The starting design is a 71-residue helical minibinder that lays its second helix against a largely helical face of the target, a PIN domain nuclease from an unclassified Haladaptatus. All structures and binding outcomes here are computer predictions, not measurements.

Target sequence, possibly a single domain: MTVYVDTVYVETDFLLAITTDSDWHQLSVEEVLETYEVETSAFSYLELILAHAQHDFDCLSLVTNLLELVPVQDEQEKQAILKTVIYYERGMTPLDAFHAATADAREMDMLSPM

Starting binder: QSPKDERRFQESKSKAKDYIEFLKKAPPEEREIIEKNIAISLRLMKKYASPGQLKEVEELRKEAERVAAAQ

This is the structural model for those sequences.
């Protein structure tokens, strides 16, 4: 029987903890990264963007760096979140940016209700 | 250490150094995000570091702390 390193799903609070000395759920970030392969989804990254939306900051650099450390495995989701940051920096709200970026990543037209 | 890990180590090191230089000149409103990017880059360095390279990670972390404290 082959023993493999477990892969675990992490949420936005883990992404936030990576940048601080916060303990995440009584485990340190270092212990988690040494014990597990970690991954997440576009939704966690969207929440990260929302958490920083009231600051003028370089969202693209933060998201790009974090994606290398905590990947989003689905390529469409990954591209959607990268494009979300671009649209947000161009002046869209984070949620509108995410919808538009998701439609673009799926090569779909977007219908916008009035 | 694979050649892929060595390249990624050097890339992460370069990013950390660049952000540390940015921190020296940063206006107060930019400092938080730059410090976060330094922390991430140091974690990536550690991820790709060989045992002999861990000293470099520690040296850059100490430099970042000195720069942050000087502000």
């Amino acid at each position: 029987m082959t023993v493999y390193v477990d892969t675990v799903y992490v949420e936005t609070d883990f992404l936030l903890a990576i940048t601080t000395d916060s303990d995440w759920h009584q485990l340190s970030v270092e212990e988690v990264l040494e014990t597990y392969e970690v991954e997440t989804s576009a939704f966690s990254y969207l929440e990260l963007i929302l958490a920083h939306a009231q600051h003028d900051f370089d969202c693209l650099s933060l998201v790009t760096n974090l994606l290398e450390l905590v990947p989003v495995q689905d390529e469409q989701e990954k591209q959607a979140i990268l494009k979300t940051v671009i649209y947000y920096e161009r002046g869209m709200t984070p949620l509108d940016a995410f919808h538009a970026a998701t439609a673009d990543a799926r090569e779909m037209d977007m219908l916008s209700p009035m | 250490q694979s050649p892929k890990d060595e390249r990624r180590f050097q890339e992460s090191k370069s990013k950390a150094k660049d952000y540390i230089e940015f921190l020296k000149k940063a206006p107060p409103e930019e400092r938080e995000i730059i410090e976060k990017n330094i922390a991430i880059s140091l974690r990536l360095m550690k991820k790709y570091a060989s045992p002999g390279q861990l000293k470099e990670v520690e040296e850059l972390r100490k430099e970042a702390e000195r720069v942050a404290a000087a502000q």

Along the binder's second helix, Ile33 rests on the target's Phe57 and Leu62, Ile40 on its Thr19, Asn65 and Leu66, and Leu44 on its Glu68 and Leu69. Binder Asn37 hydrogen-bonds to the target's Ser61 and Asn65, while binder Arg43 and Lys46 form salt bridges with its Glu30. From the first helix, Lys15 reaches the target's Asn65 and Glu68. Mutations are always in the binder, and each mutant is made from, and compared with, the best design so far.

The first mutant, Ile40 to His with Leu44 to Tyr, is predicted to bind far more weakly. It has no reliable pose, so its contacts are unknown. Both original side chains lie against target leucines, where more polar rings plausibly fit poorly.

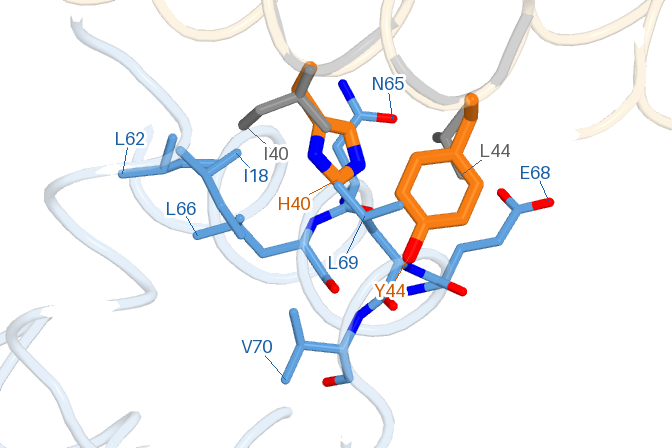
Ile40 to His and Leu44 to Tyr, overlaid on the earlier pose near target Leu66 and Leu69, with old side chains gray, new ones orange and target residues blue. Each close-up shows one of several predicted models, with close polar atoms joined by dashes; a bond that most other predictions lack is treated as absent in the text.

With Lys46 to Val and Tyr48 to Asp, computed binding is essentially unchanged. The salt bridge from Lys46 to the target's Glu30 disappears, as does Tyr48's faint touch on its Glu68, while binder Lys36 gains a hydrogen bond to target Thr19. Neither lost contact seems essential, and the starting design stays.

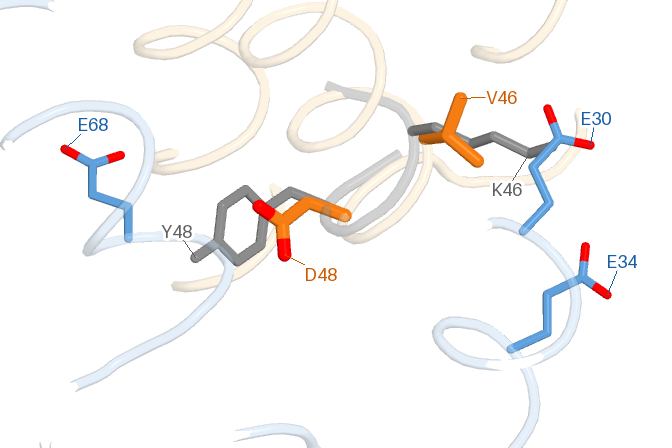
Lys46 to Val and Tyr48 to Asp, with target Glu30, Glu34 and Glu68.

Glu35 to Lys with Ala39 to Ile raises predicted affinity. Ala39 only grazes the target's Ile18 and Thr19, whereas the larger isoleucine packs against its Thr19 and Thr20. Position 35 has no lasting contact either way, though a positive charge may suit this acidic target. The two effects cannot be separated, and both mutations carry forward.

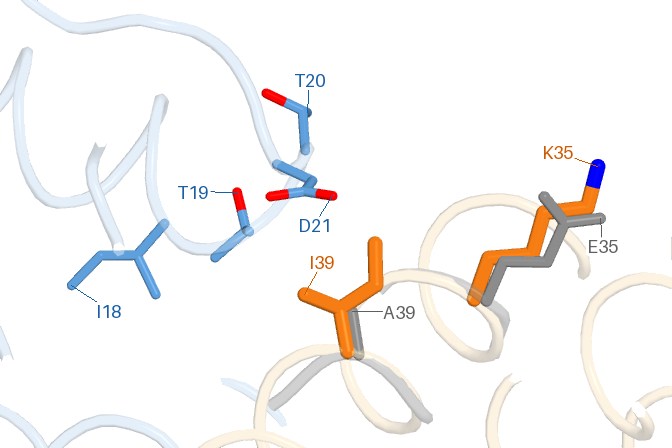
Ala39 to Ile and Glu35 to Lys, with target Ile18, Thr19, Thr20 and Asp21.

Asn37 to Phe with Arg43 to Val is predicted to bind much worse, and the mutant cannot be placed with confidence. Phenylalanine has no way to replace Asn37's side-chain hydrogen bonds to the target's Ser61 and Asn65. Valine, short and uncharged, cannot reproduce Arg43's salt bridges to the target's Asp21 and Glu30. Either loss could be responsible.

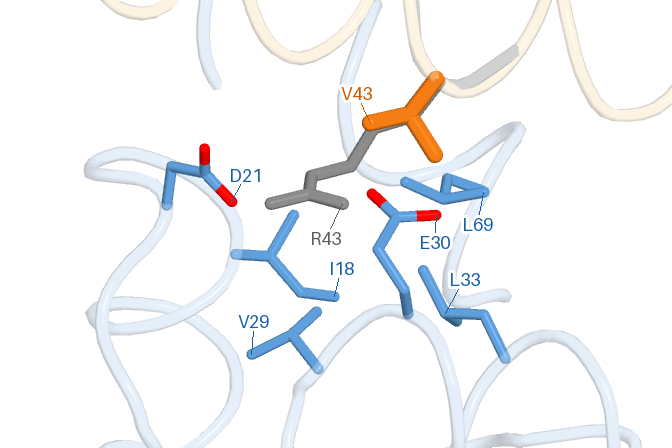
Arg43 to Val, overlaid on the earlier pose near target Asp21, Val29, Glu30 and Leu69.

Computed binding drops sharply for Ile39 to Thr with Lys47 to Ala, leaving the pose uncertain. Threonine offers less nonpolar surface to the target's Thr19 and Thr20, and alanine removes a positive charge that just reaches its Glu37. These modest contacts do not readily explain so large a fall.

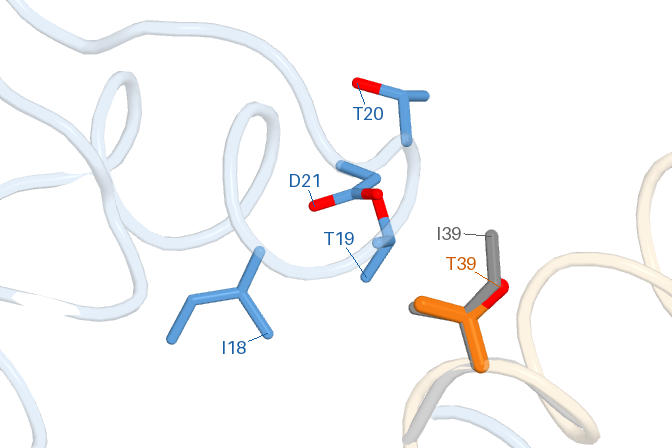
Ile39 to Thr, overlaid on the earlier pose near target Thr19 and Thr20.

Changing Arg43 to Trp and Leu44 to Phe is expected to hurt greatly. No dependable arrangement emerges. Arg43's salt bridges are forfeited, and two bulky rings side by side may crowd the target's Leu69, which both original residues touch.

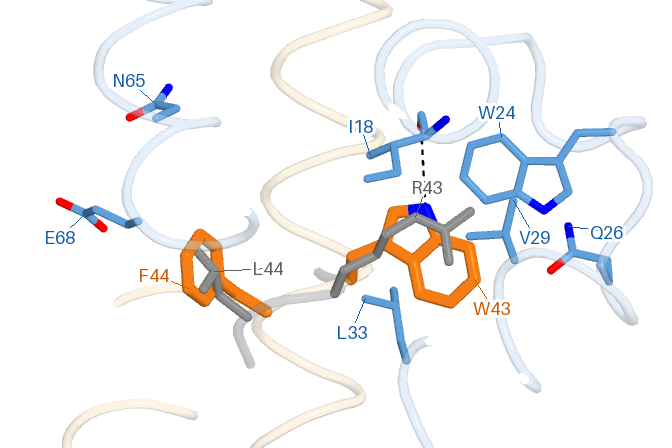
Arg43 to Trp and Leu44 to Phe, with target Gln26, Val29, Leu33 and Glu68.

Predicted affinity falls steeply with Ile40 to Glu and Leu44 to Lys, and the binder's position is unresolved. Charged groups replace the hydrocarbon that covers the target's Leu66 and Leu69. Burying a charge means stripping away its water, a likely penalty here.

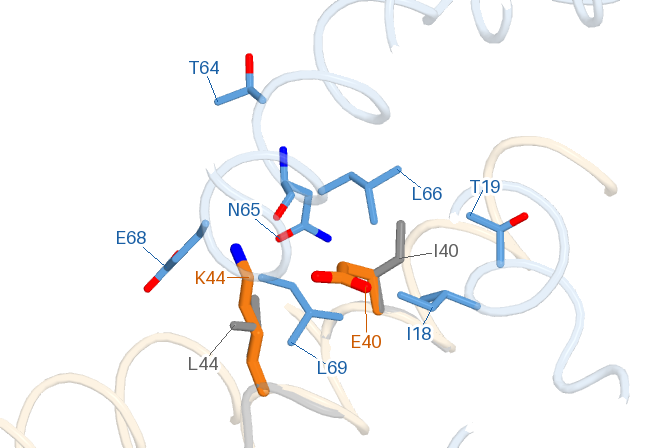
Ile40 to Glu and Leu44 to Lys, overlaid on the earlier pose near target Leu66, Glu68 and Leu69.

The mutant with Lys36 to Phe and Ile39 to Thr is predicted to bind more weakly. Phe36 packs on the target's Thr19 and His52 but lacks lysine's hydrogen bond to the histidine. Thr39 merely brushes the target's Ile18 and Thr19, again suggesting that threonine fills this space less well than isoleucine. Binder Asn37 also loses its backbone hydrogen bond to target Asn65.

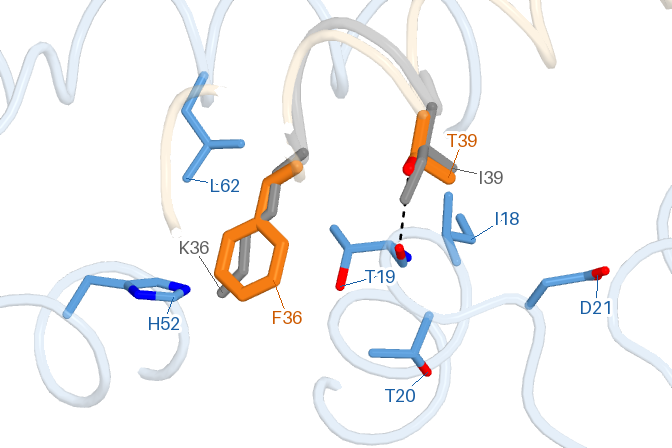
Lys36 to Phe and Ile39 to Thr, with target Thr19, Thr20 and His52.

For Ile33 to Phe with Ile39 to His, computed binding goes down. Phe33 spreads beyond the target's Leu62 onto its His52, Phe57, Asp58 and Cys59. However, His39 gives up the packing on target Thr19 and Thr20, and binder Arg43 loses its hydrogen bond to the backbone of target Ile18. Broader contact in one place need not repay losses elsewhere.

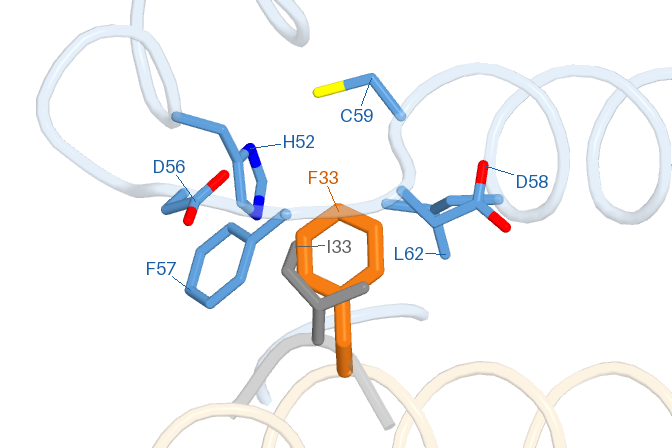
Ile33 to Phe, with target His52, Phe57, Asp58, Cys59 and Leu62.

Ile33 to Tyr together with Leu44 to Phe is predicted to bind far worse, with no trustworthy pose. Aromatic rings replace the compact side chains on the target's Leu62 and Leu69. Phe44 recurs from an earlier mutant, which casts suspicion on it without clearing Tyr33.

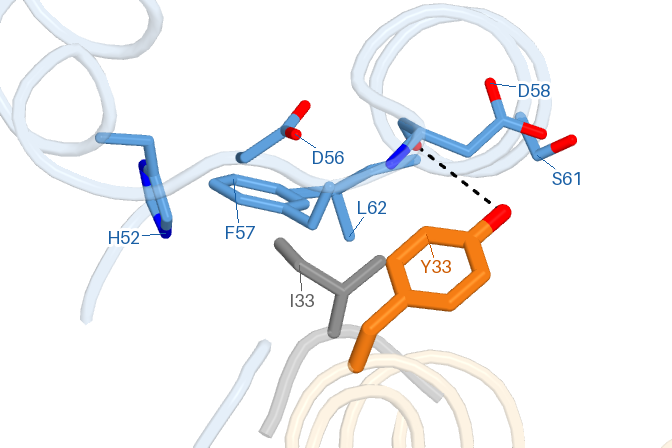
Ile33 to Tyr, with target His52, Phe57, Ser61 and Leu62.

Pairing Ile40 to Glu with Ser41 to Ala sends computed binding far down. The pose is again unclear. Glutamate brings charge to a spot beside the target's Leu66, and alanine lacks the hydroxyl that hydrogen-bonds to its Asn65. Leu44 is intact this time, so keeping it is not enough.

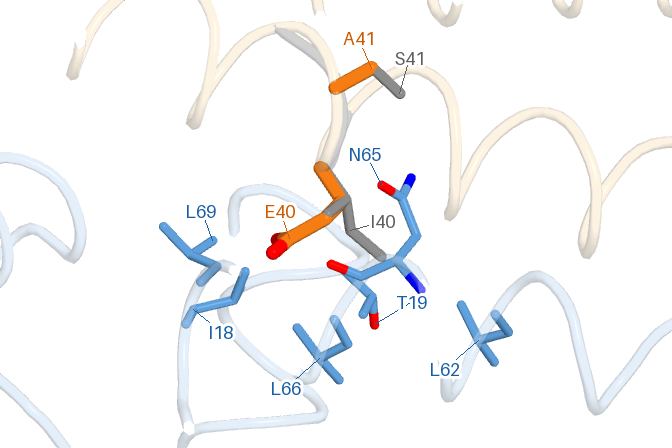
Ile40 to Glu and Ser41 to Ala, overlaid on the earlier pose near target Asn65 and Leu66.

With Tyr19 to Ser and Leu44 to Phe, predicted affinity falls a long way. Serine loses Tyr19's light contact with the target's Ser61 and Asn65, while Phe44 still packs on its Glu68 and Leu69. Elsewhere, target Asn65 loses hydrogen bonds to binder Ser41 and the Asn37 backbone. Binder Arg43 gains packing on target Ile18 but loses its salt bridge to Glu30. The larger ring may nudge the helix, although losing Tyr19 could also disturb it.

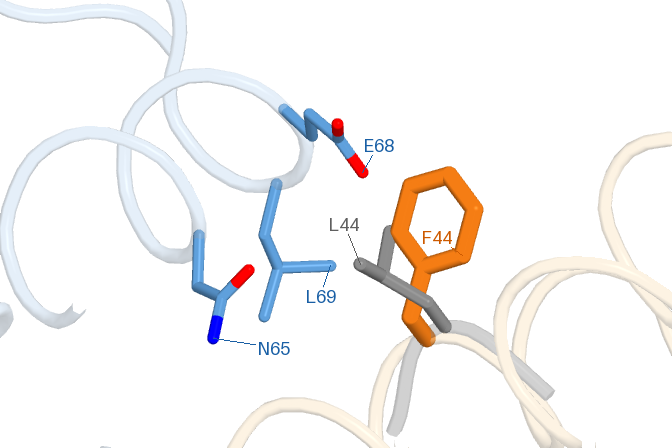
Leu44 to Phe, with target Asn65, Glu68 and Leu69.

Ser41 to Gly with Arg43 to Gly is expected to hurt severely, and no convincing pose results. The serine's hydrogen bond to target Asn65 is removed, along with all of the arginine's side-chain contacts. Glycine also tends to destabilize helices, which may compound the loss.

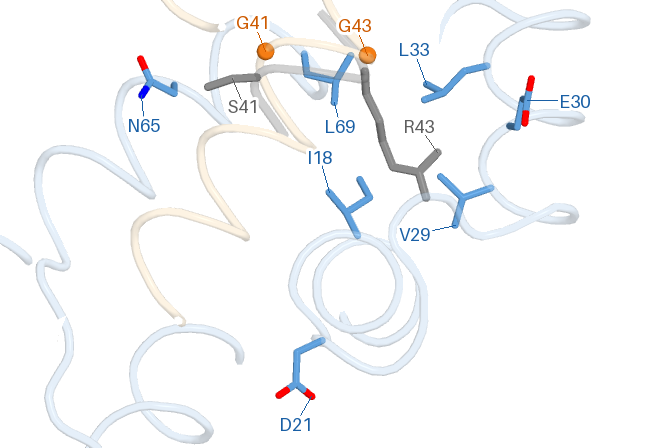
Arg43 to Gly and Ser41 to Gly, with target Asp21, Glu30, Asn65 and Leu69.

The mutant with Arg43 to Tyr and Glu56 to Gln is predicted to bind more tightly. Tyrosine gives up arginine's salt bridges but hydrogen-bonds to the target's Gln26 and packs on its Gln26, Val29, Glu30, Leu33 and Leu69. A ring with a polar tip seems well matched to this nonpolar patch and its polar rim. Position 56, in the third helix, makes no steady contact before or after, though an indirect contribution is possible.

Other contacts shift too. Binder Lys35 now packs on the target's Trp24 and hydrogen-bonds to its Ser22 backbone, and binder Lys36 bonds to its Asp21 backbone. Binder Ile39 and Ile40 leave target Thr19, and binder Lys46 parts from target Glu30. Both mutations join the best design so far.

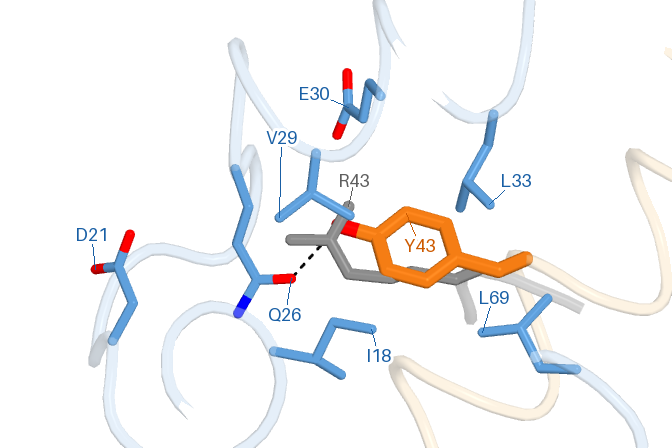
Arg43 to Tyr, with target Gln26, Val29, Glu30, Leu33 and Leu69.

Ala64 to Leu with Ala68 to Ile lowers predicted affinity. Both third-helix alanines pack on the target's Trp24, and neither replacement does. Binder Lys35 also loses that ring, and Lys35 and Lys36 lose their bonds to the target's backbone. Small side chains probably let the tryptophan nestle close to the helix.

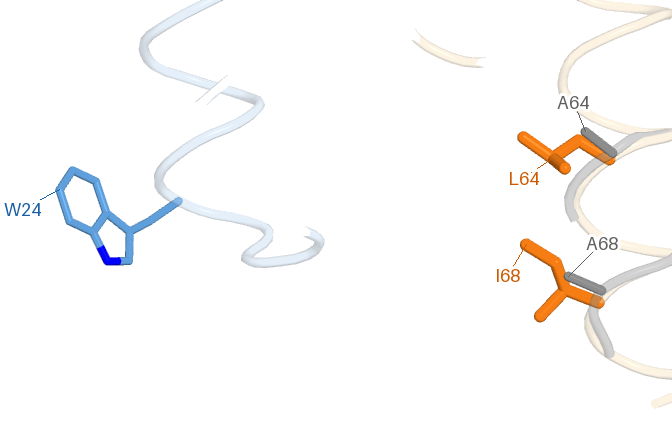
Ala64 to Leu and Ala68 to Ile, with target Trp24.

Computed binding goes down heavily with Ile33 to Leu and Tyr43 to Arg. Leu33 keeps the contacts with the target's Phe57 and Leu62 and adds its Asp58. Arg43 forms a salt bridge with target Glu30 and touches Leu69, but lacks tyrosine's hold on target Gln26, Val29 and Leu33. Binder Lys35 and Lys36 again release the target's backbone. The contacts point toward position 43, though it is not changed alone.

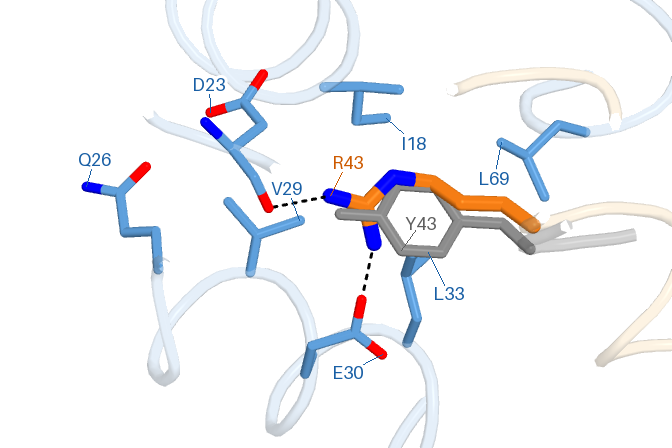
Tyr43 to Arg, with target Gln26, Val29, Glu30, Leu33 and Leu69.

The mutant with Glu30 to Lys and Tyr43 to Thr is predicted to bind much more weakly. Binder Glu30 packs on the target's Phe57, a contact that lysine does not keep. Thr43 reaches only target Leu69, apparently too short to span the patch. Binder Ile40 loses target Ile18, and the bonds from Lys35 and Lys36 to the target's backbone are absent here as well.

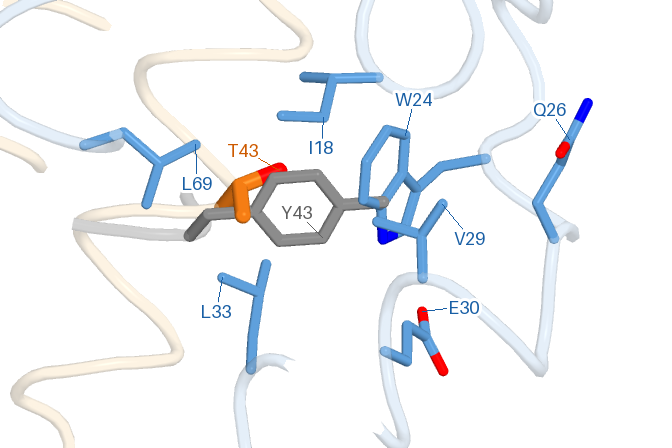
Tyr43 to Thr, with target Gln26, Val29, Leu33 and Leu69.

The best design overall carries Glu35 to Lys, Ala39 to Ile, Arg43 to Tyr and Glu56 to Gln. It is predicted to bind far better than the start, with a confidently modelled interface.

Final binder: QSPKDERRFQESKSKAKDYIEFLKKAPPEEREIIKKNIIISLYLMKKYASPGQLKQVEELRKEAERVAAAQ

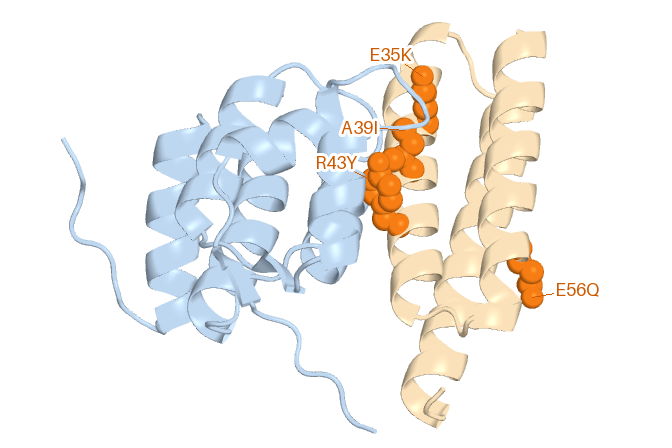
The final complex, with the target pale blue, the binder pale orange and side chains that differ from the start as orange spheres.

For this target, the predictions favor a helix with compact nonpolar residues at binder positions 33, 40 and 44, covering the target's Phe57, Leu62, Leu66 and Leu69. Between them, binder Asn37 and Ser41 supply hydrogen bonds to target Asn65, supported by Lys15. Tyrosine is favored at position 43, where it spans the target's Val29, Leu33 and Leu69 and bonds to its Gln26. The target's Trp24 is best served by binder Lys35, Ile38 and Ile39, together with small alanines at 64 and 68. At the margin, binder Lys46 and Lys47 pair with target Glu34 and Glu37, although position 46 tolerated change in the starting design.

The predictions disfavor polar or charged residues at binder position 40, rings or charge at 44, threonine or histidine at 39, short side chains at 43 and bulk at 64 and 68. Because every mutation comes paired with another, these preferences are inferences from contacts and recurring patterns.